Q: What is the target?

A: A parvovirus coat protein VP1-like protein from Paraliobacillus, possibly just one domain of it. The binder is a nanobody.

Q: The target sequence is: MPCYPGYRYCGPDCSGPGTPVNRLDAICIEHDACYRRYGQKVCDDIFLRQTSRLANQPNKIGRDARFMNRVIGNKRNRY

The starting nanobody, numbered sequentially, is: QVQLQESGGGLVQAGGSLRLSCTASGRTSSIYSMGWFRQAPGKEREFVATVYWLTGYTDYADSVKGRFTISRDNAKNTVYLQMNSLKPEDTAVYYCAAEAITSGYNPVAYDYWGQGTQVTVSS

Here is the predicted structure of the unmutated complex.
């Protein structure tokens, strides 16, 4: 899957290039880097925390954060 | 298990500049992000800036974009906040905060906080 619309680092098989487009995209590139250094569970836990902080914004970032939080939360439940 | 120590606060005239520093010690390998918050008297603590530790990317509150720059020195476990074009409304206690990769159960709070450093901008 390519990047989610409007993002450079959020989405399956999504790795840039370029500068992250917003705070959520910066969270996504940090999450990608986290996987290279730490385990999936640890990195997904902190991703869920970070996206939860954004999820209440009444804008595109808030809606996208809620969506990505749900995607990663469903994956994490299989651990 | 991470200690944060701020420095660099003070009194400055409007239009001036200050550079804050925050040095982390202890189990610094657990740091995932570090950032700055501020609190003016009678107001809630507000986000100012953050830097992510693995990638180095940064983010800012809208009220400080273009005037403040957060940076880090990996060798010293230190983040800096360069504050330019200061305004009286920037007057606050500035707190350094860190988020750890092995955070506890609190999903909304930062894990570690400094004691704060006062910044006062006179008109």
């Amino acid at each position: 899957m390519p990047c989610y619309p409007g993002y450079r680092y959020c989405g399956p098989d999504c790795s840039g290039p370029g500068t992250p487009v917003n705070r959520l995209d910066a969270i996504c590139i940090e999450h990608d880097a986290c996987y290279r250094r730490y385990g999936q569970k640890v990195c997904d836990d902190i991703f869920l925390r970070q996206t939860s902080r954004l999820a209440n914004q009444p804008n595109k970032i808030g809606r996208d954060a809620r969506f990505m939080n749900r995607v990663i939360g469903n994956k994490r439940n299989r651990y | 298990q991470v200690q944060l120590q701020e420095s660099g606060g003070g009194l400055v005239q409007a239009g001036g500049s200050l550079r804050l520093s925050c040095t982390a010690s202890g189990r610094t390998s657990s740091i995932y992000s570090m950032g700055w918050f501020r609190q003016a008297p009678g107001k809630e603590r507000e986000f100012v800036a953050t830097v992510y530790w693995l990638t180095g990317y940064t983010d800012y509150a809208d009220s400080v974009k273009g005037r403040f720059t957060i940076s880090r020195d990996n060798a010293k476990n230190t983040v800096y906040l360069q504050m330019n074009s200061l305004k009286p409304e920037d007057t606050a206690v500035y707190y350094c905060a860190a988020e750890a990769i092995t955070s506890g159960y609190n999903p909304v709070a930062y894990d570690y906080w400094g004691q704060g450093t006062q910044v006062t901008v006179s008109s």

Where is the site?

A: Mostly on target helices, spanning acidic Glu30, a nonpolar patch around Cys34, Tyr38 and Ile46, and basic Arg49 and Arg53. Structures and outcomes here are computed predictions, not laboratory measurements. Each variant mutates the baseline, the best nanobody so far.

Q: What does Pro107→Ser do in CDR3?

A: The proline only grazes target Arg49 and Arg53. The mutation is predicted to improve binding and enters the baseline. Ser107 forms a backbone hydrogen bond with Arg49, perhaps because replacing proline frees the backbone.

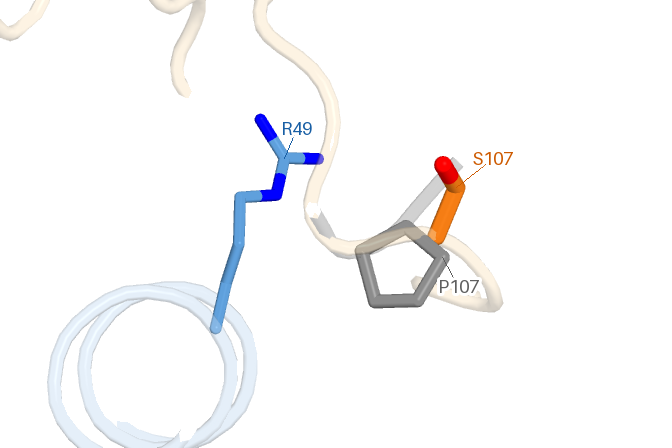
Pro107→Ser beside target Arg49, with the old side chain gray, the new one orange and the target blue. Dashes in these pictures mark polar contacts in a single prediction; some don't hold up in repeat predictions, and the text doesn't count them.

Q: What about Leu54→Val, Glu99→Val and Gly104→Ser?

A: Leu54, in CDR2, rests against target Glu30, Ala33 and Cys34. In CDR3, Glu99 salt-bridges target Arg49 and Arg53, and Gly104's backbone bonds to Asp45. This variant comes out far behind in the prediction, with no reliable placement. Losing the salt bridges may matter, but no mutation is isolated.

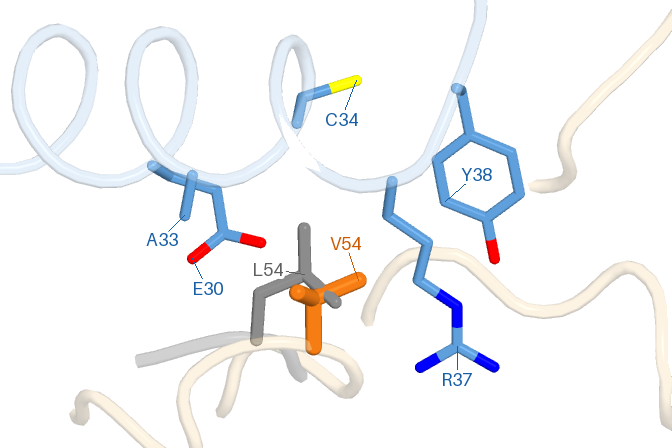
Leu54→Val near target Glu30, Ala33, Cys34, Arg37 and Tyr38.

Q: And Tyr110→Arg with Asp111→Gly?

A: These CDR3 residues lie against target Arg53 and salt-bridge Arg49, respectively. The pair is predicted to impair binding. Both replacements merely brush Arg49. Adding a positive charge while removing a negative one probably suits this basic patch poorly.

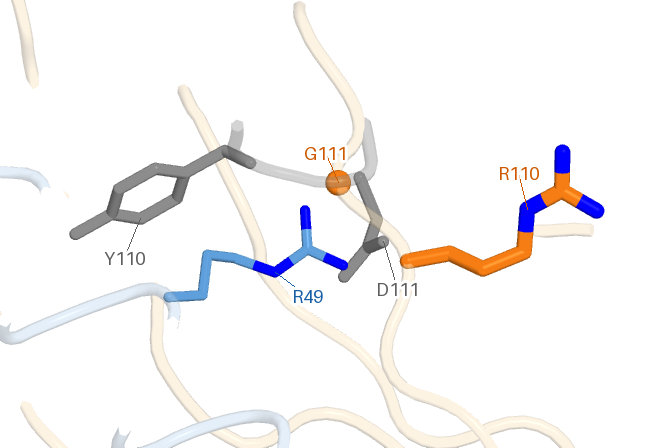
Tyr110→Arg and Asp111→Gly by target Arg49, with the old binder overlaid on the new pose.

Q: How do Leu54→Trp and Gly104→Glu fare?

A: Leu54 and Gly104 make backbone hydrogen bonds to target Glu30 and Asp45, respectively. The variant comes out behind in the prediction. Trp54 lies against target Cys34, Arg37 and Tyr38 instead, Glu104 hardly reaches Asp45, and binder Tyr32 and Trp53 lose bonds to Glu30. Bulk at 54 or charge repulsion at 104 could be responsible.

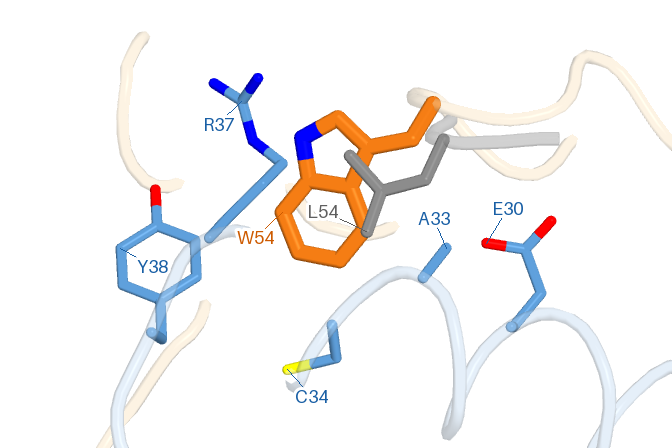
Leu54→Trp among target Glu30, Ala33, Cys34, Arg37 and Tyr38.

Q: What happens with Tyr32→Trp, Ser103→Met and Tyr110→His?

A: Tyr32, in CDR1, hydrogen-bonds to target Glu30's backbone and contacts Cys34 and Ile46. Ser103 skims target Lys41 and Asp45, and Tyr110 covers Arg53. The combination is predicted to be deleterious. Met103 gains target Tyr38 and Val42, but Trp32 loses the hydrogen bond and Cys34, and His110 leaves Arg53. Those losses plausibly outweigh the gain.

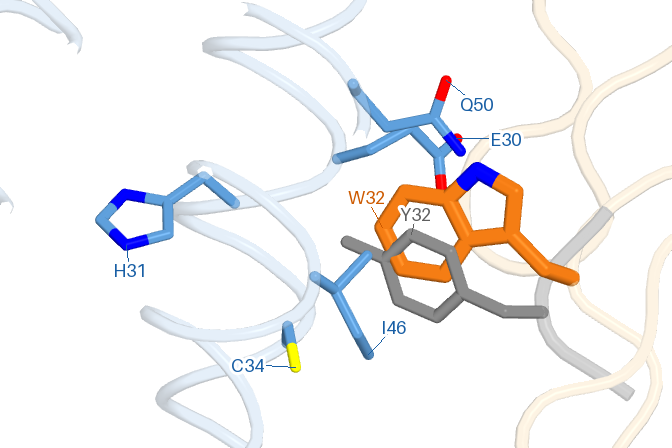
Tyr32→Trp with target Glu30, His31, Cys34, Ile46 and Gln50.

Q: And Ser103→Arg alone?

A: The serine sits loosely by target Lys41 and Asp45. The change is predicted to be neutral and is not kept. Arg103 only skims those residues and Val42, apparently adding little.

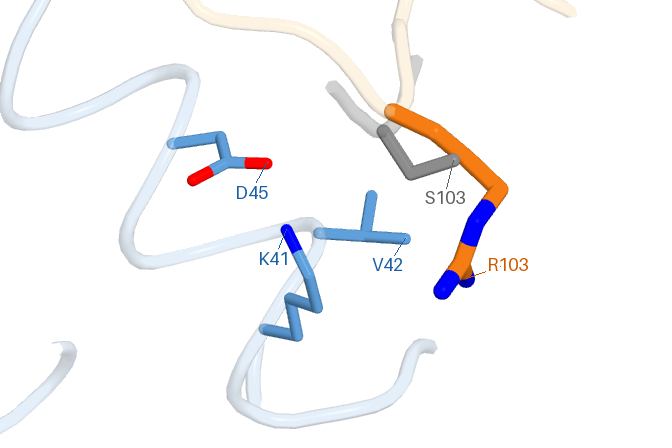
Ser103→Arg near target Lys41, Val42 and Asp45.

Q: What about Ser107→Asp?

A: Ser107 has its backbone bond to target Arg49. The variant comes out level in the prediction, so serine stays. Aspartate keeps that bond, suggesting the backbone matters more here than the side chain.

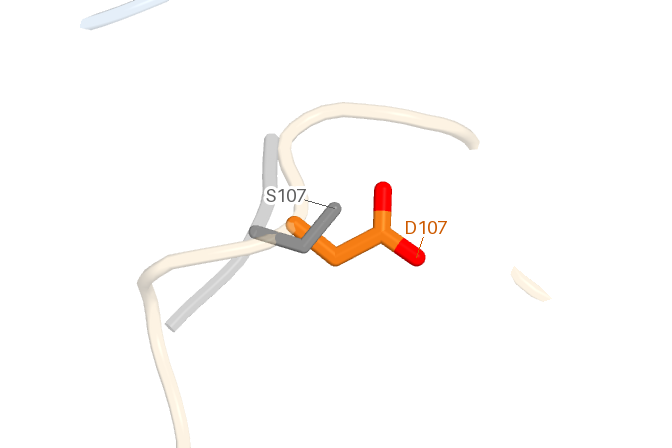
Ser107→Asp, with no target residue close enough to draw.

Q: What do Tyr32→Ile and Ser103→Asp do?

A: Tyr32 spans target Glu30, Cys34 and Ile46, while Ser103 makes only glancing contact. Together the mutations are predicted to impair binding. Ile32 retains just Ile46, and Asp103 has no stable contact. Isoleucine probably lacks the reach and hydroxyl to engage Glu30, though aspartate may contribute.

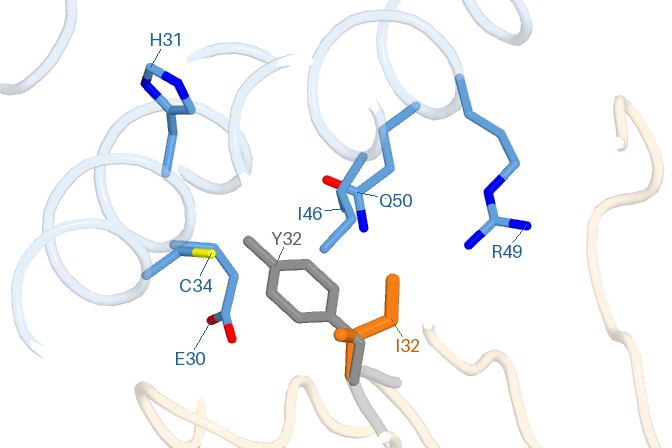
Tyr32→Ile with target Glu30, His31, Cys34, Ile46, Arg49 and Gln50.

Q: And Ala109→Arg, Tyr110→His and Asp111→Glu?

A: Ala109 grazes target Arg49 and Arg53, Tyr110 rests on Arg53, and Asp111 pairs with Arg49. This variant falls behind in the prediction. The nanobody shifts, losing hydrogen bonds to target Glu30. Arg109 meets target Ile46 and Arg49, His110 disengages, and Glu111 makes no salt bridge. Repulsion between Arg109 and Arg49 is one possible cause.

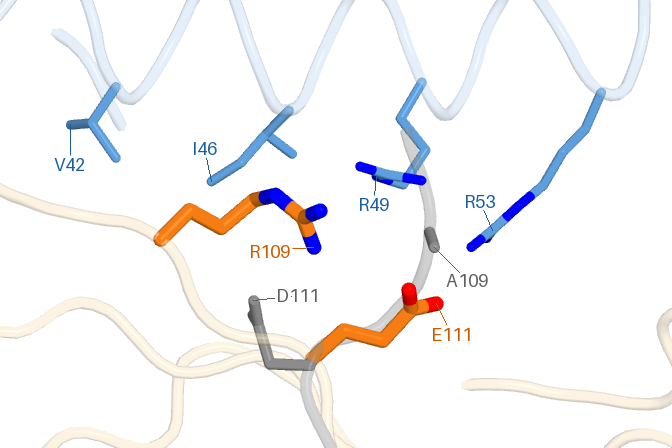
Ala109→Arg and Asp111→Glu near target Val42, Ile46, Arg49 and Arg53, with the old binder overlaid on the new pose.

Q: What does Leu54→Asp do by itself?

A: Leucine fits against target Glu30, Ala33 and Cys34. Replacing it is predicted to be deleterious. Asp54 salt-bridges target Arg37 but abandons those contacts, and binder Trp53 loses its bond to Glu30. Leucine's nonpolar fit seems worth more than the new charge pair.

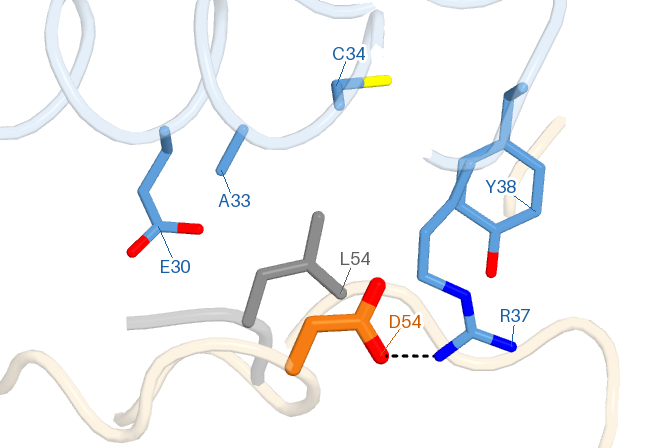
Leu54→Asp among target Glu30, Ala33, Cys34, Arg37 and Tyr38.

Q: How about Leu54→Asn, Thr102→Met and Asp111→Ala?

A: Leu54 occupies that same patch, while Thr102 hydrogen-bonds to target Arg49 and Asp111 salt-bridges it. The prediction puts this variant behind. The pose moves, Asn54 bonds to target Arg37, and Met102 and Ala111 make no lasting contact. Giving up both leucine's packing and two links to Arg49 is the likely cost.

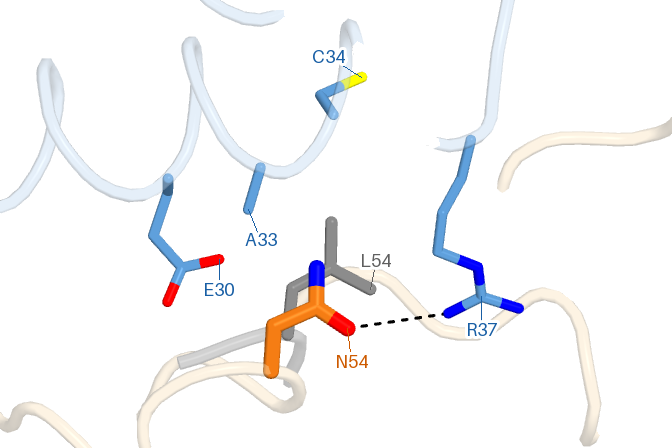
Leu54→Asn near target Glu30, Ala33, Cys34 and Arg37.

Q: And Tyr52→Gln with Ser103→Arg?

A: Tyr52, in CDR2, lies against target Ala26, Ile27 and Glu30, and Ser103 skims Lys41 and Asp45. The pair is predicted to be beneficial, and both join the baseline. Gln52 keeps the Glu30 contact and hydrogen-bonds to target Gln50, while Arg103 just brushes Arg49. Since Arg103 alone is neutral, glutamine probably drives the gain, though they may cooperate.

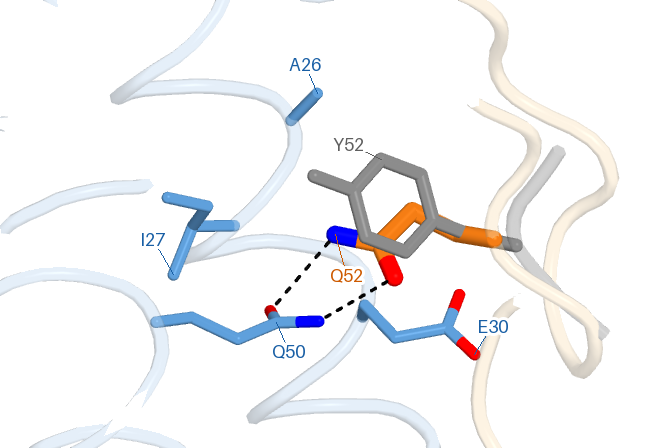
Tyr52→Gln with target Ala26, Ile27, Glu30 and Gln50.

Q: What about Ser33→Gly, Ile101→Leu and Gly104→Arg?

A: Ser33 grazes target Gln50, Ile101 contacts Tyr38, Val42 and Ile46, and Gly104 now only grazes Arg49. The variant comes out ahead in the prediction and becomes the baseline. Gly33 has no steady contact, and Leu101 keeps Tyr38 and Val42. Arg104 makes backbone bonds to target Asp45 and Arg49, despite the like charges of Arg49 and Arg53. Binder Tyr32 and Leu54 also reach Tyr38. Better loop seating may explain the gain, but credit cannot be divided.

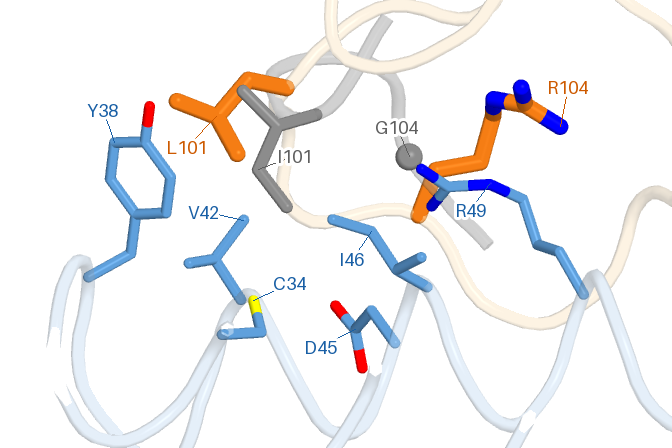
Ile101→Leu and Gly104→Arg with target Cys34, Tyr38, Val42, Asp45, Ile46 and Arg49.

Q: What follows from Tyr32→Phe, Tyr57→Lys and Tyr110→Lys?

A: Tyr32 hydrogen-bonds to target Glu30, Tyr57 rests on Pro20 and Ile29, and Tyr110 on Arg53. The set is predicted to impair binding severely, and no dependable pose emerges. The missing hydroxyl, lost aromatic packing and added positive charge could each contribute.

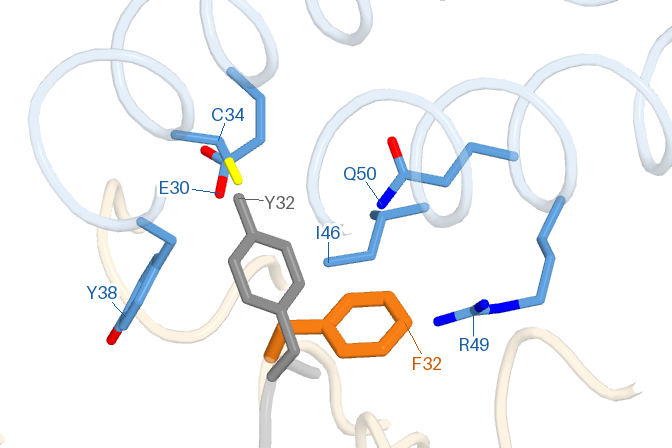
Tyr32→Phe near target Glu30, Cys34, Tyr38, Ile46, Arg49 and Gln50, with the variant overlaid on the earlier pose.

Q: And Tyr32→Arg, Glu99→Met and Ala100→Gly?

A: Tyr32 sits in the target's nonpolar patch, Glu99 pairs with target Arg49 and Arg53, and Ala100's backbone bonds to Arg49. The prediction leaves this variant far behind, with its position uncertain. Putting charge in the patch while removing the salt bridges may be why.

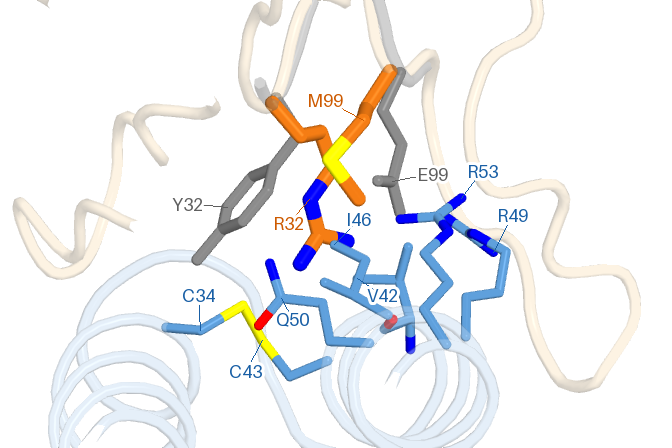
Tyr32→Arg and Glu99→Met near target Cys34, Val42, Ile46, Arg49 and Arg53, with the variant overlaid on the earlier pose.

Q: What does Trp53→Asn do?

A: Trp53, in CDR2, binds target Glu30 through its backbone. The mutation is predicted to be neutral, so tryptophan stays. Asn53 preserves the bond, which probably makes the ring dispensable, although binder Leu54 and Arg103 lose some packing.

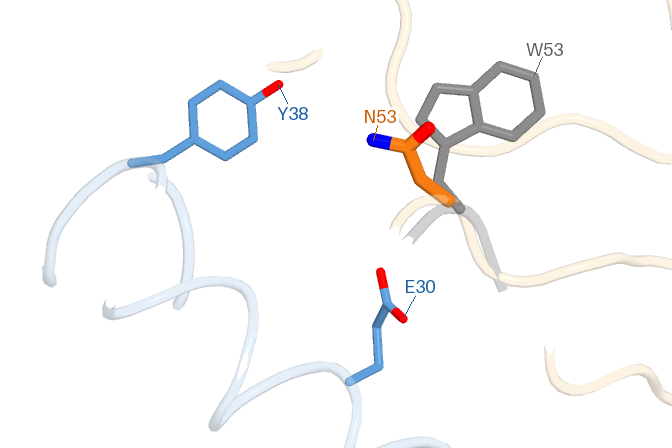
Trp53→Asn near target Glu30 and Tyr38.

Q: Which design is best overall?

A: The one carrying Ser33→Gly, Tyr52→Gln, Ile101→Leu, Ser103→Arg, Gly104→Arg and Pro107→Ser. It comes out far ahead of the start in the prediction, with a confidently modelled interface.

Its sequence is: QVQLQESGGGLVQAGGSLRLSCTASGRTSSIYGMGWFRQAPGKEREFVATVQWLTGYTDYADSVKGRFTISRDNAKNTVYLQMNSLKPEDTAVYYCAAEALTRRYNSVAYDYWGQGTQVTVSS

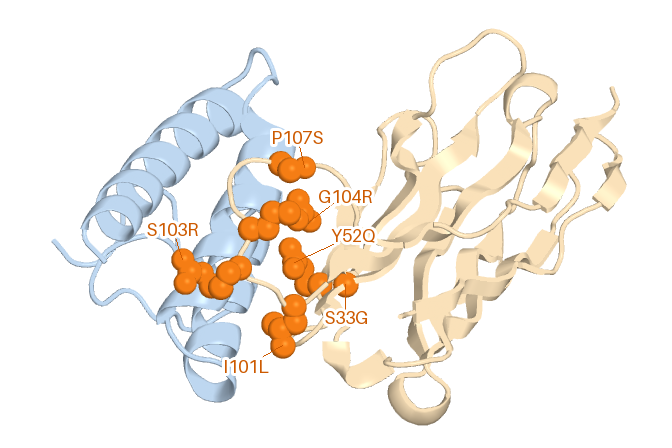
The final complex, with the target pale blue, the binder pale orange and the changed side chains as orange spheres.

Q: What does this target want from a binder?

A: The predictions favor surrounding target Glu30 with hydrogen bonds from binder Tyr32, Thr55 and the CDR2 backbone, with Gln52 reaching target Gln50. They favor nonpolar packing from Tyr32, Leu54 and Leu101 around target Tyr38, and aromatic rings at binder 57 and 110. Acidic Glu99 matches target Arg49 and Arg53, Asp59 matches Arg23, and the CDR3 backbone adds bonds to Arg49. Binder 53 and 107 tolerate some variety, though proline at 107 is disfavored.

The predictions argue against aspartate at 54 and, from combined mutations only, against other replacements of Leu54 or losing Tyr32, Glu99 or Tyr110. Positive charge depends on placement: variants with it at binder 109 or 110 fall behind, whereas Arg103, paired with target Asp45, and Arg104 both fit the best predicted interface.